# Substitutions in a nanobody directed at the carnitine monooxygenase reductase subunit

An arginine projects from a loop rich in glycine and serine in the FAD-binding FR-type domain of the *Escherichia coli* carnitine monooxygenase reductase subunit. This loop and the neighbouring β-strands form the target site for a series of nanobody (VHH) variants.

Target sequence: YQMFEVQVSQVEPLTEQVKRFTLVATDGKPLPAFTGGSHVIVQMSDGDNQYSNAYSLLSSPHDTSCYQIAVRLEENSRGGSRFLHQQVKVGDRLTISTPNNLFALI

Starting nanobody: DVQLVESGGGLVQPGGSLRLSCAASGFTSRLGTMGWFRQAPGKEREFIGAIYLKSGETYYAVSEKGRFTISRDNSKNTLYLQMNSLRPEDTAVYYCAASRFFVEDGAAFLYGYWGQGTLVTVSS

Modelled complex:
Amino acid sequence: YQMFEVQVSQVEPLTEQVKRFTLVATDGKPLPAFTGGSHVIVQMSDGDNQYSNAYSLLSSPHDTSCYQIAVRLEENSRGGSRFLHQQVKVGDRLTISTPNNLFALI
Amino acid sequence: DVQLVESGGGLVQPGGSLRLSCAASGFTSRLGTMGWFRQAPGKEREFIGAIYLKSGETYYAVSEKGRFTISRDNSKNTLYLQMNSLRPEDTAVYYCAASRFFVEDGAAFLYGYWGQGTLVTVSS
């Protein structure tokens, strides 16, 4: 996995437990292309803790202007999903992997 | 770097108990998460559970029904897996794994360090 920075352009509550995050390139250029069923690794820091999780890409693979991930926060959720729900806002930067699809050539 | 060595595997009868150990050595101060996986013959590697090393909090795969307990001994850099009420379906190679990150997802590709595995056979 190669890591790069993106910027959060939108945070949408879908349910009380699920938020959708829209991610764009920090320079306004297209993001790396992906295939259906791809995921990204999201790395985050709150100063003392470093978090890493994988999230499925939900946006159209034909739209390289953004990525979208849905993040569920459950009562017992800890770590990165809680950080995304509680501390990440529009305009914040995240470090993510290039998209990967473990099943693309099966 | 970080090395992980599992021990405590073996043959056990159904209904029995077994405790696995994972000794961590090397640059272990960089670790954020340690966990247990298993792989039965012909199956994909399965997440069992993990511990966040900073907080000591444990968490388990959604499918886990409370027969397995993760604990650690910080003075010995050792992670444990206590397995109770063992069944033939629990027969697998059990792996210790670690990540430098705080990882809440049970996906194996999020873990960068792996032990060699220890075989557990549950058979009458």
């Amino acid at each position: 996995y190669q890591m790069f920075e993106v910027q959060v352009s939108q945070v949408e509550p879908l349910t009380e437990q699920v938020k959708r995050f829209t991610l764009v390139a920090t320079d306004g250029k297209p993001l790396p292309a992906f295939t259906g069923g791809s995921h990204v690794i999201v790395q985050m820091s709150d100063g003392d803790n470093q978090y890493s999780n994988a999230y499925s890409l939900l946006s159209s693979p034909h739209d390289t202007s953004c990525y979208q991930i849905a993040v569920r926060l459950e009562e017992n959720s800890r770590g990165g999903s809680r950080f995304l729900h509680q501390q990440v806002k529009v305009g914040d930067r995240l470090t993510i992997s290039t998209p990967n699809n473990l099943f693309a050539l099966i | 770097d970080v090395q992980l060595v599992e021990s405590g595997g073996g043959l056990v009868q159904p209904g029995g108990s077994l405790r696995l150990s994972c000794a961590a050595s090397g640059f272990t101060s960089r670790l954020g998460t340690m966990g247990w996986f298993r792989q039965a013959p012909g199956k994909e590697r399965e997440f069992i559970g993990a511990i966040y090393l900073k907080s000591g909090e444990t968490y388990y795969a959604v499918s886990e029904k409370g027969r397995f307990t993760i604990s650690r001994d910080n003075s010995k850099n050792t992670l444990y897996l206590q397995m109770n009420s063992l069944r033939p379906e629990d027969t697998a190679v059990y792996y210790c794994a670690a990540s430098r990150f705080f990882v809440e997802d049970g996906a194996a590709f999020l873990y960068g360090y792996w032990g060699q595995g220890t075989l557990v056979t549950v058979s009458s």

All structures here are modelled, and every effect on binding is a prediction drawn from them rather than a measurement. Numbering runs sequentially along each chain and follows no antibody scheme.

In the starting complex, the arginine, target R78, meets binder Y52 and E57 of CDR2, while CDR3 runs along the target strand from N49 to A54. Each design makes one substitution in the parent sequence, meaning the best-ranked sequence up to that point, and is compared with it.

## V103→S

Replacing V103 in CDR3 with serine makes predicted binding far weaker. The valine only grazes target S52 and N53, yet with serine the nanobody cannot be placed reliably. Such slight contacts do not explain so large a loss, though a nonpolar side chain may help the loop hold its shape. Valine stays.

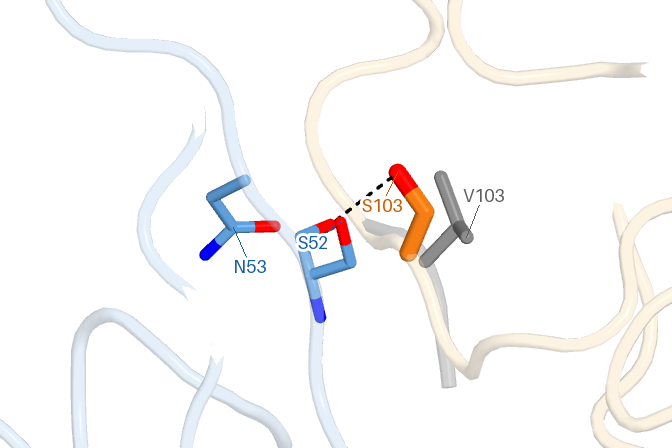
Binder V103→S beside target S52 and N53, with the old side chain in gray, the new one in orange and target residues in blue. Throughout, dashed lines are the polar contacts of just the one model drawn; the text follows the consensus of the predictions, so the two can differ.

## F102→I

With isoleucine in place of CDR3 residue F102, predicted affinity is higher. Both residues lie against target Y51 and form backbone hydrogen bonds with target Q50 and S52, as paired β-strands do. Isoleucine also contacts target N49. Elsewhere, binder R100 gains a hydrogen bond to target Q50, and binder E104 reaches target S77 and G79. A β-branched residue may suit this extended backbone. F102→I enters the parent sequence.

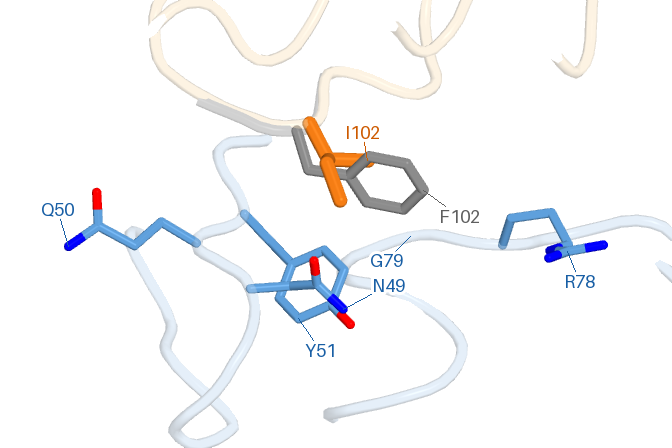
Binder F102→I with target N49, Q50, Y51, R78 and G79.

## L110→W

The design carrying L110→W in CDR3 ranks far worse. Leucine rests against target I41 and N53, whereas the tryptophan variant yields no dependable model of the complex. The rigid indole is plausibly too bulky for the space over these strands, and leucine is kept.

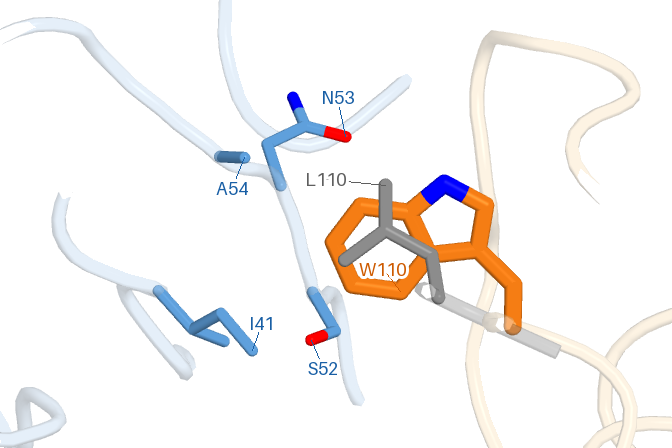
Binder L110→W with target I41, S52, N53 and A54.

## F109→E

Substituting glutamate for F109 in CDR3 leaves predicted binding essentially unchanged. The phenyl ring touches target Y1, H39, I41, A54 and L102. Glutamate remains against H39 and I41 and hydrogen-bonds to target H39 and N100, while binder K54 loses its bond to the backbone of target D48. The new polar interactions may offset the lost contacts. The parent sequence retains F109.

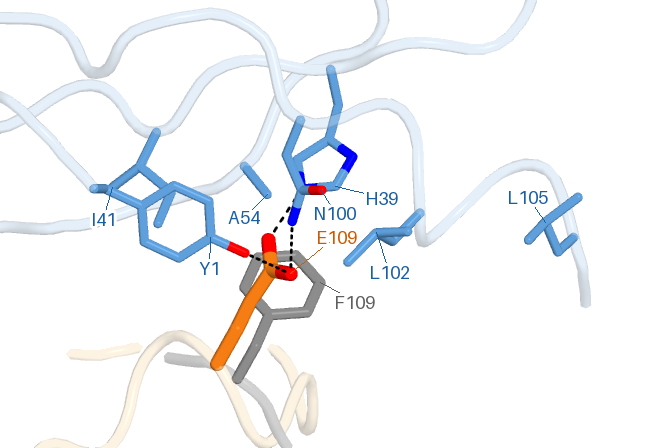
Binder F109→E among target residues including Y1, H39, I41, A54, N100 and L102.

## Y52→Q

In CDR2, Y52→Q ranks about level with the parent sequence. Tyrosine lies against target R78, which glutamine scarcely reaches. The ring therefore seems to contribute little, perhaps because binder E57 already holds the arginine in a salt bridge. The substitution is not carried forward.

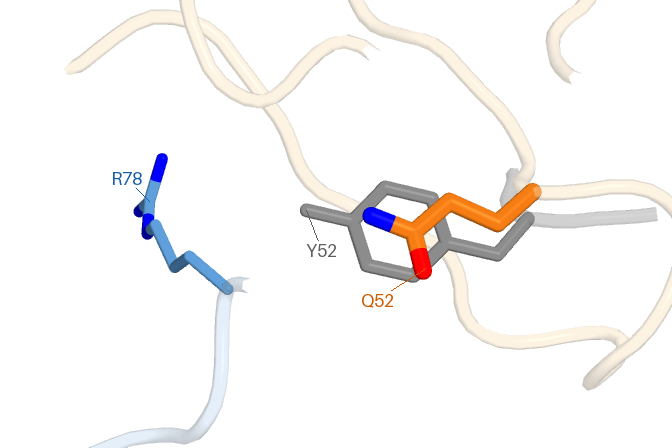
Binder Y52→Q beside target R78.

## R100→K

Predicted affinity is about the same when lysine replaces R100 in CDR3. Arginine hydrogen-bonds to target Q50, while lysine makes only marginal contact with it. That bond appears dispensable, at least when another long, positively charged side chain occupies the position. R100 remains.

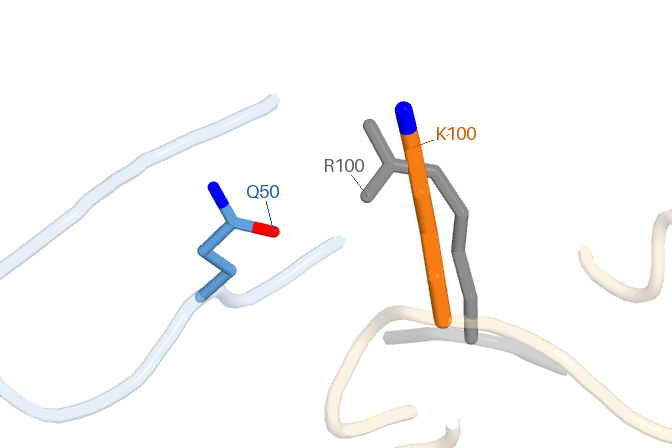
Binder R100→K beside target Q50.

## V103→L

Leucine at CDR3 position 103 is predicted to stabilize the complex. Where valine only brushes target S52, the longer leucine settles against it. Taken with the serine result, this suggests that the position favors a nonpolar side chain with enough reach to meet the strand. V103→L joins F102→I in the parent sequence.

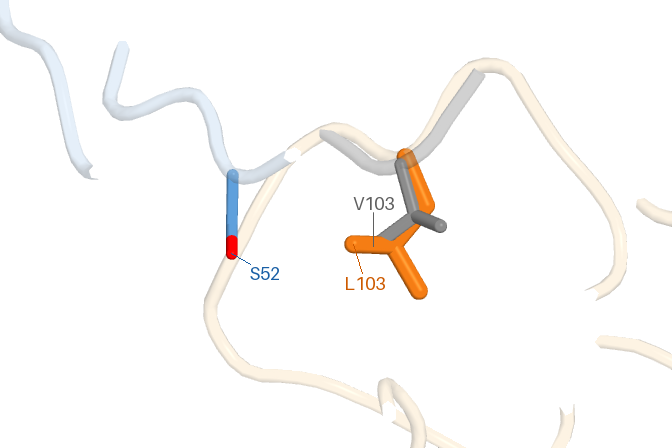
Binder V103→L beside target S52.

## Y59→H

Changing CDR2 residue Y59 to histidine has no appreciable effect on predicted binding. Neither side chain keeps a steady contact with the target, which is consistent with a position outside the interface. Tyrosine is retained.

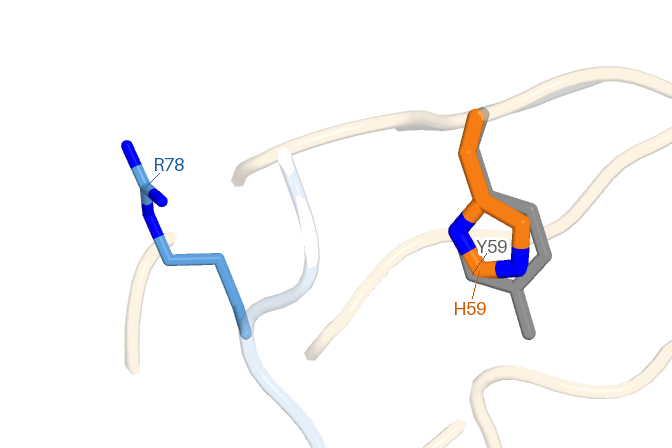
Binder Y59→H shown with target R78.

## I102→F

Returning CDR3 position 102 to phenylalanine, now alongside L103, lowers predicted affinity. Both side chains contact target N49 and Y51, and the backbone bonds to target Q50 and S52 persist. Binder E104 even gains a contact with target G80, so the contacts do not account for the decline. Isoleucine outranks phenylalanine in both backgrounds, possibly through its preference for strand geometry, and it stays.

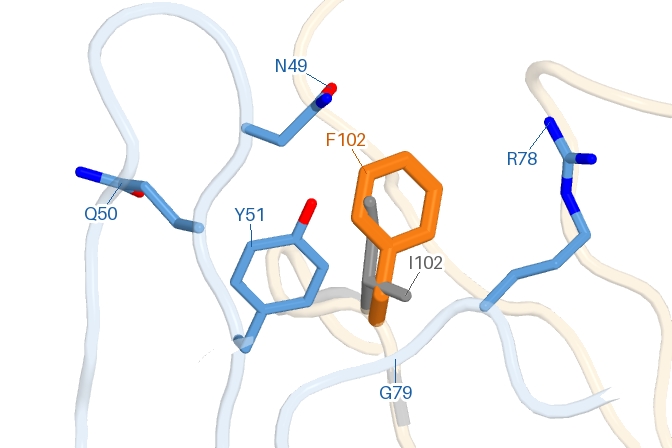
Binder I102→F with target N49, Q50, Y51, R78 and G79.

## L110→H

With histidine replacing L110 in CDR3, predicted binding is greatly reduced. Leucine's hydrophobic contact with target I41 disappears, and histidine lies against target S52 and N53 instead. Binder F109 also loses touch with target H39 and L102, and new hydrogen bonding between binder E104 and target R78 does not compensate. The polar ring probably makes a poor partner for I41 and unsettles this end of the loop. The parent sequence keeps L110.

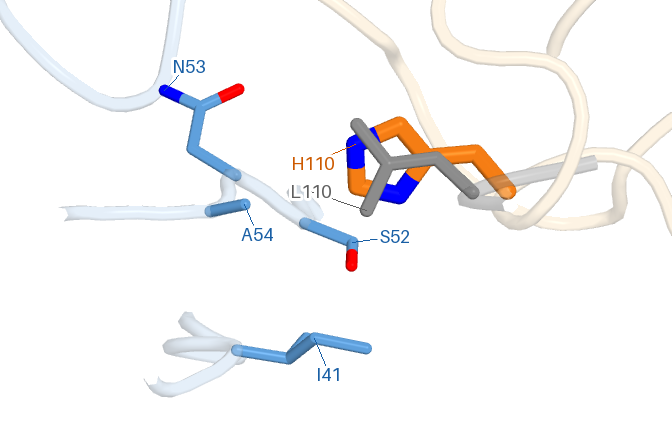
Binder L110→H with target I41, S52, N53 and A54.

## R100→F

The CDR3 substitution R100→F ranks worse. The hydrogen bond to target Q50 is lost, and phenylalanine finds no lasting contact of its own. Because lysine gives up the same bond without penalty, the likelier cause is the exchange of a flexible, charged side chain for a hydrophobic ring. Arginine is kept.

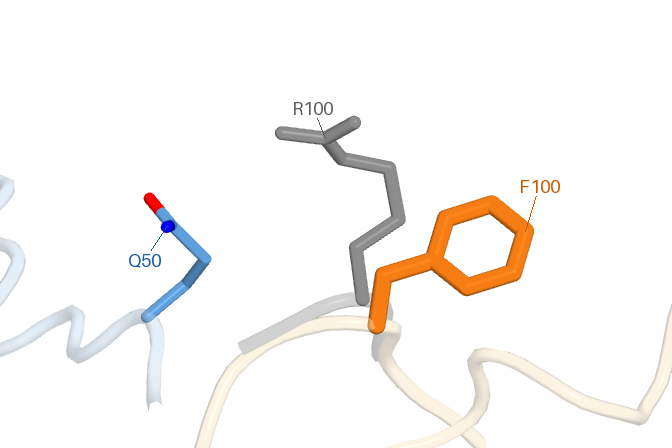
Binder R100→F beside target Q50.

## E104→H

Histidine in place of CDR3 residue E104 is predicted to destabilize the complex severely. Glutamate hydrogen-bonds to target N53, S77 and S81 and to the backbone of target G79 and S81, where the loop turns into a helix. Histidine merely touches S77. The start of a helix exposes backbone NH groups that suit a carboxylate, and a largely neutral imidazole presumably cannot satisfy them in the same way. E104 stays.

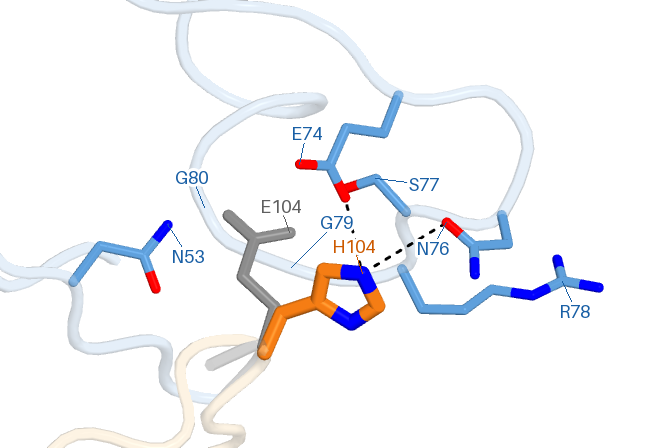
Binder E104→H among target residues including N53, S77, R78, G79 and G80.

## Y52→E

Glutamate at CDR2 position 52 leaves predicted affinity about where it was. Although its charge complements target R78, it forms no salt bridge and only skims the arginine that tyrosine rests against. Binder E104 meanwhile trades its interactions with target S77 and G79 for contacts with R78 and G80. As with glutamine, the position appears tolerant, and the parent sequence is unaltered.

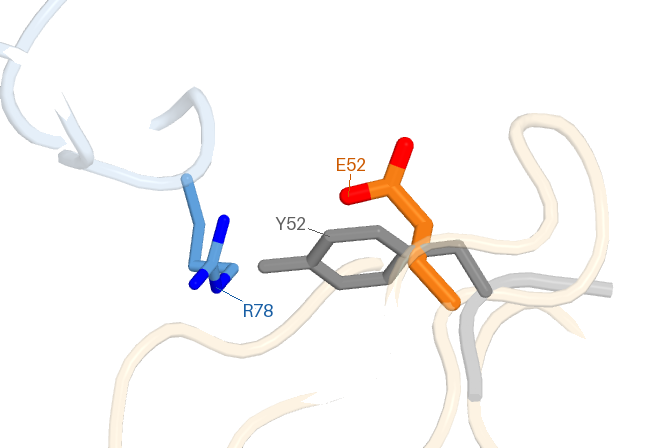
Binder Y52→E beside target R78.

## I102→D

When aspartate replaces I102 in CDR3, the design ranks far worse. Isoleucine sits against target N49 and Y51 while its backbone pairs with the strand, but no trustworthy bound arrangement emerges for aspartate. A short, charged residue with low strand propensity probably serves neither role. Isoleucine remains.

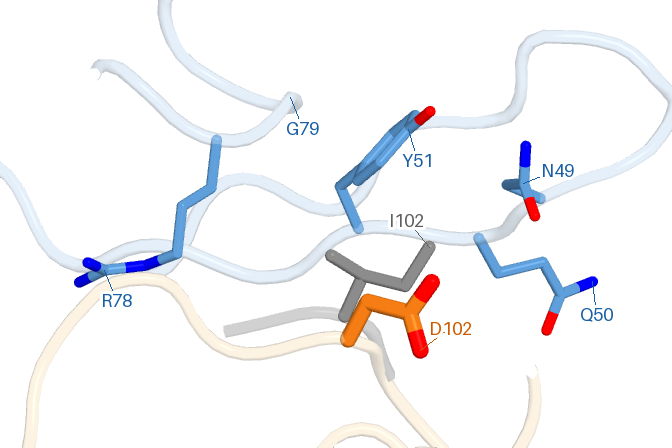
Binder I102→D with target N49, Q50, Y51, R78 and G79.

## L110→Y

Tyrosine at CDR3 position 110 gives much lower predicted affinity. It leaves target I41 for N53 and A54 and hydrogen-bonds to the A54 backbone. Binder E104 loses its bond to target S77, and binder F109 its contact with target H39. Tryptophan, histidine and tyrosine all fare badly, which suggests that a ring cannot fit against I41 as leucine does. L110 is retained.

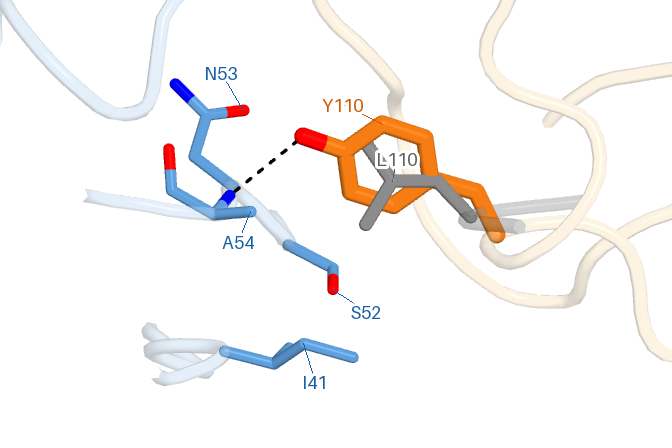
Binder L110→Y with target I41, S52, N53 and A54.

## D105→Q

Replacing D105 in CDR3 with glutamine makes predicted binding far stronger. Aspartate hardly meets target N53, whereas glutamine lies along it and hydrogen-bonds to the backbone of target A54. Binder E104 sits less closely against target S81 but keeps its hydrogen bonds there. Glutamine's extra length and ability to donate a hydrogen bond probably explain the gain, although removing a negative charge may also help. The substitution is carried forward.

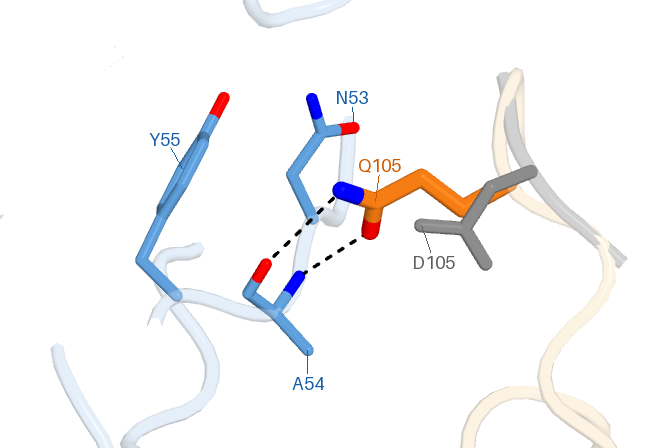
Binder D105→Q with target N53, A54 and Y55.

## F102→I, V103→L and D105→Q together

The best design of the series combines these substitutions, all in CDR3. It ranks far better than the starting nanobody, and its interface is predicted with confidence.

Final sequence: DVQLVESGGGLVQPGGSLRLSCAASGFTSRLGTMGWFRQAPGKEREFIGAIYLKSGETYYAVSEKGRFTISRDNSKNTLYLQMNSLRPEDTAVYYCAASRFILEQGAAFLYGYWGQGTLVTVSS

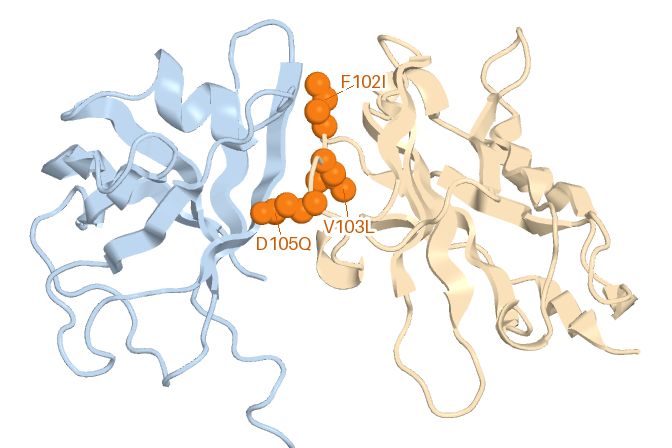
The whole final complex, with the target in pale blue, the binder in pale orange and the side chains from F102→I, V103→L and D105→Q as orange spheres.

## What the target asks of a binder

The predictions favor a CDR3 that pairs its backbone with target Q50 and S52 and covers that strand with nonpolar side chains. Isoleucine is preferred at binder position 102, against target N49 and Y51, and leucine at 103, against target S52. Polar residues follow, with glutamate at 104 for the hydrogen-bond donors of the target's S77 to S81 segment and glutamine at 105 to reach the backbone of target A54. Leucine at 110 supplies an aliphatic partner for target I41.

Binder K54, E57 and F101 also contact the target, but they are never varied, so their importance is untested. Binder positions 52, 59 and 109 tolerate the replacements tried without predicted gain, even though F109 has a broad footprint. Position 100 accepts either arginine or lysine.

The largest predicted losses come from aspartate at binder position 102, serine at 103, histidine at 104 and aromatic rings at 110, so these are the first choices to avoid. Phenylalanine at 100 or 102 carries a smaller but clear predicted cost.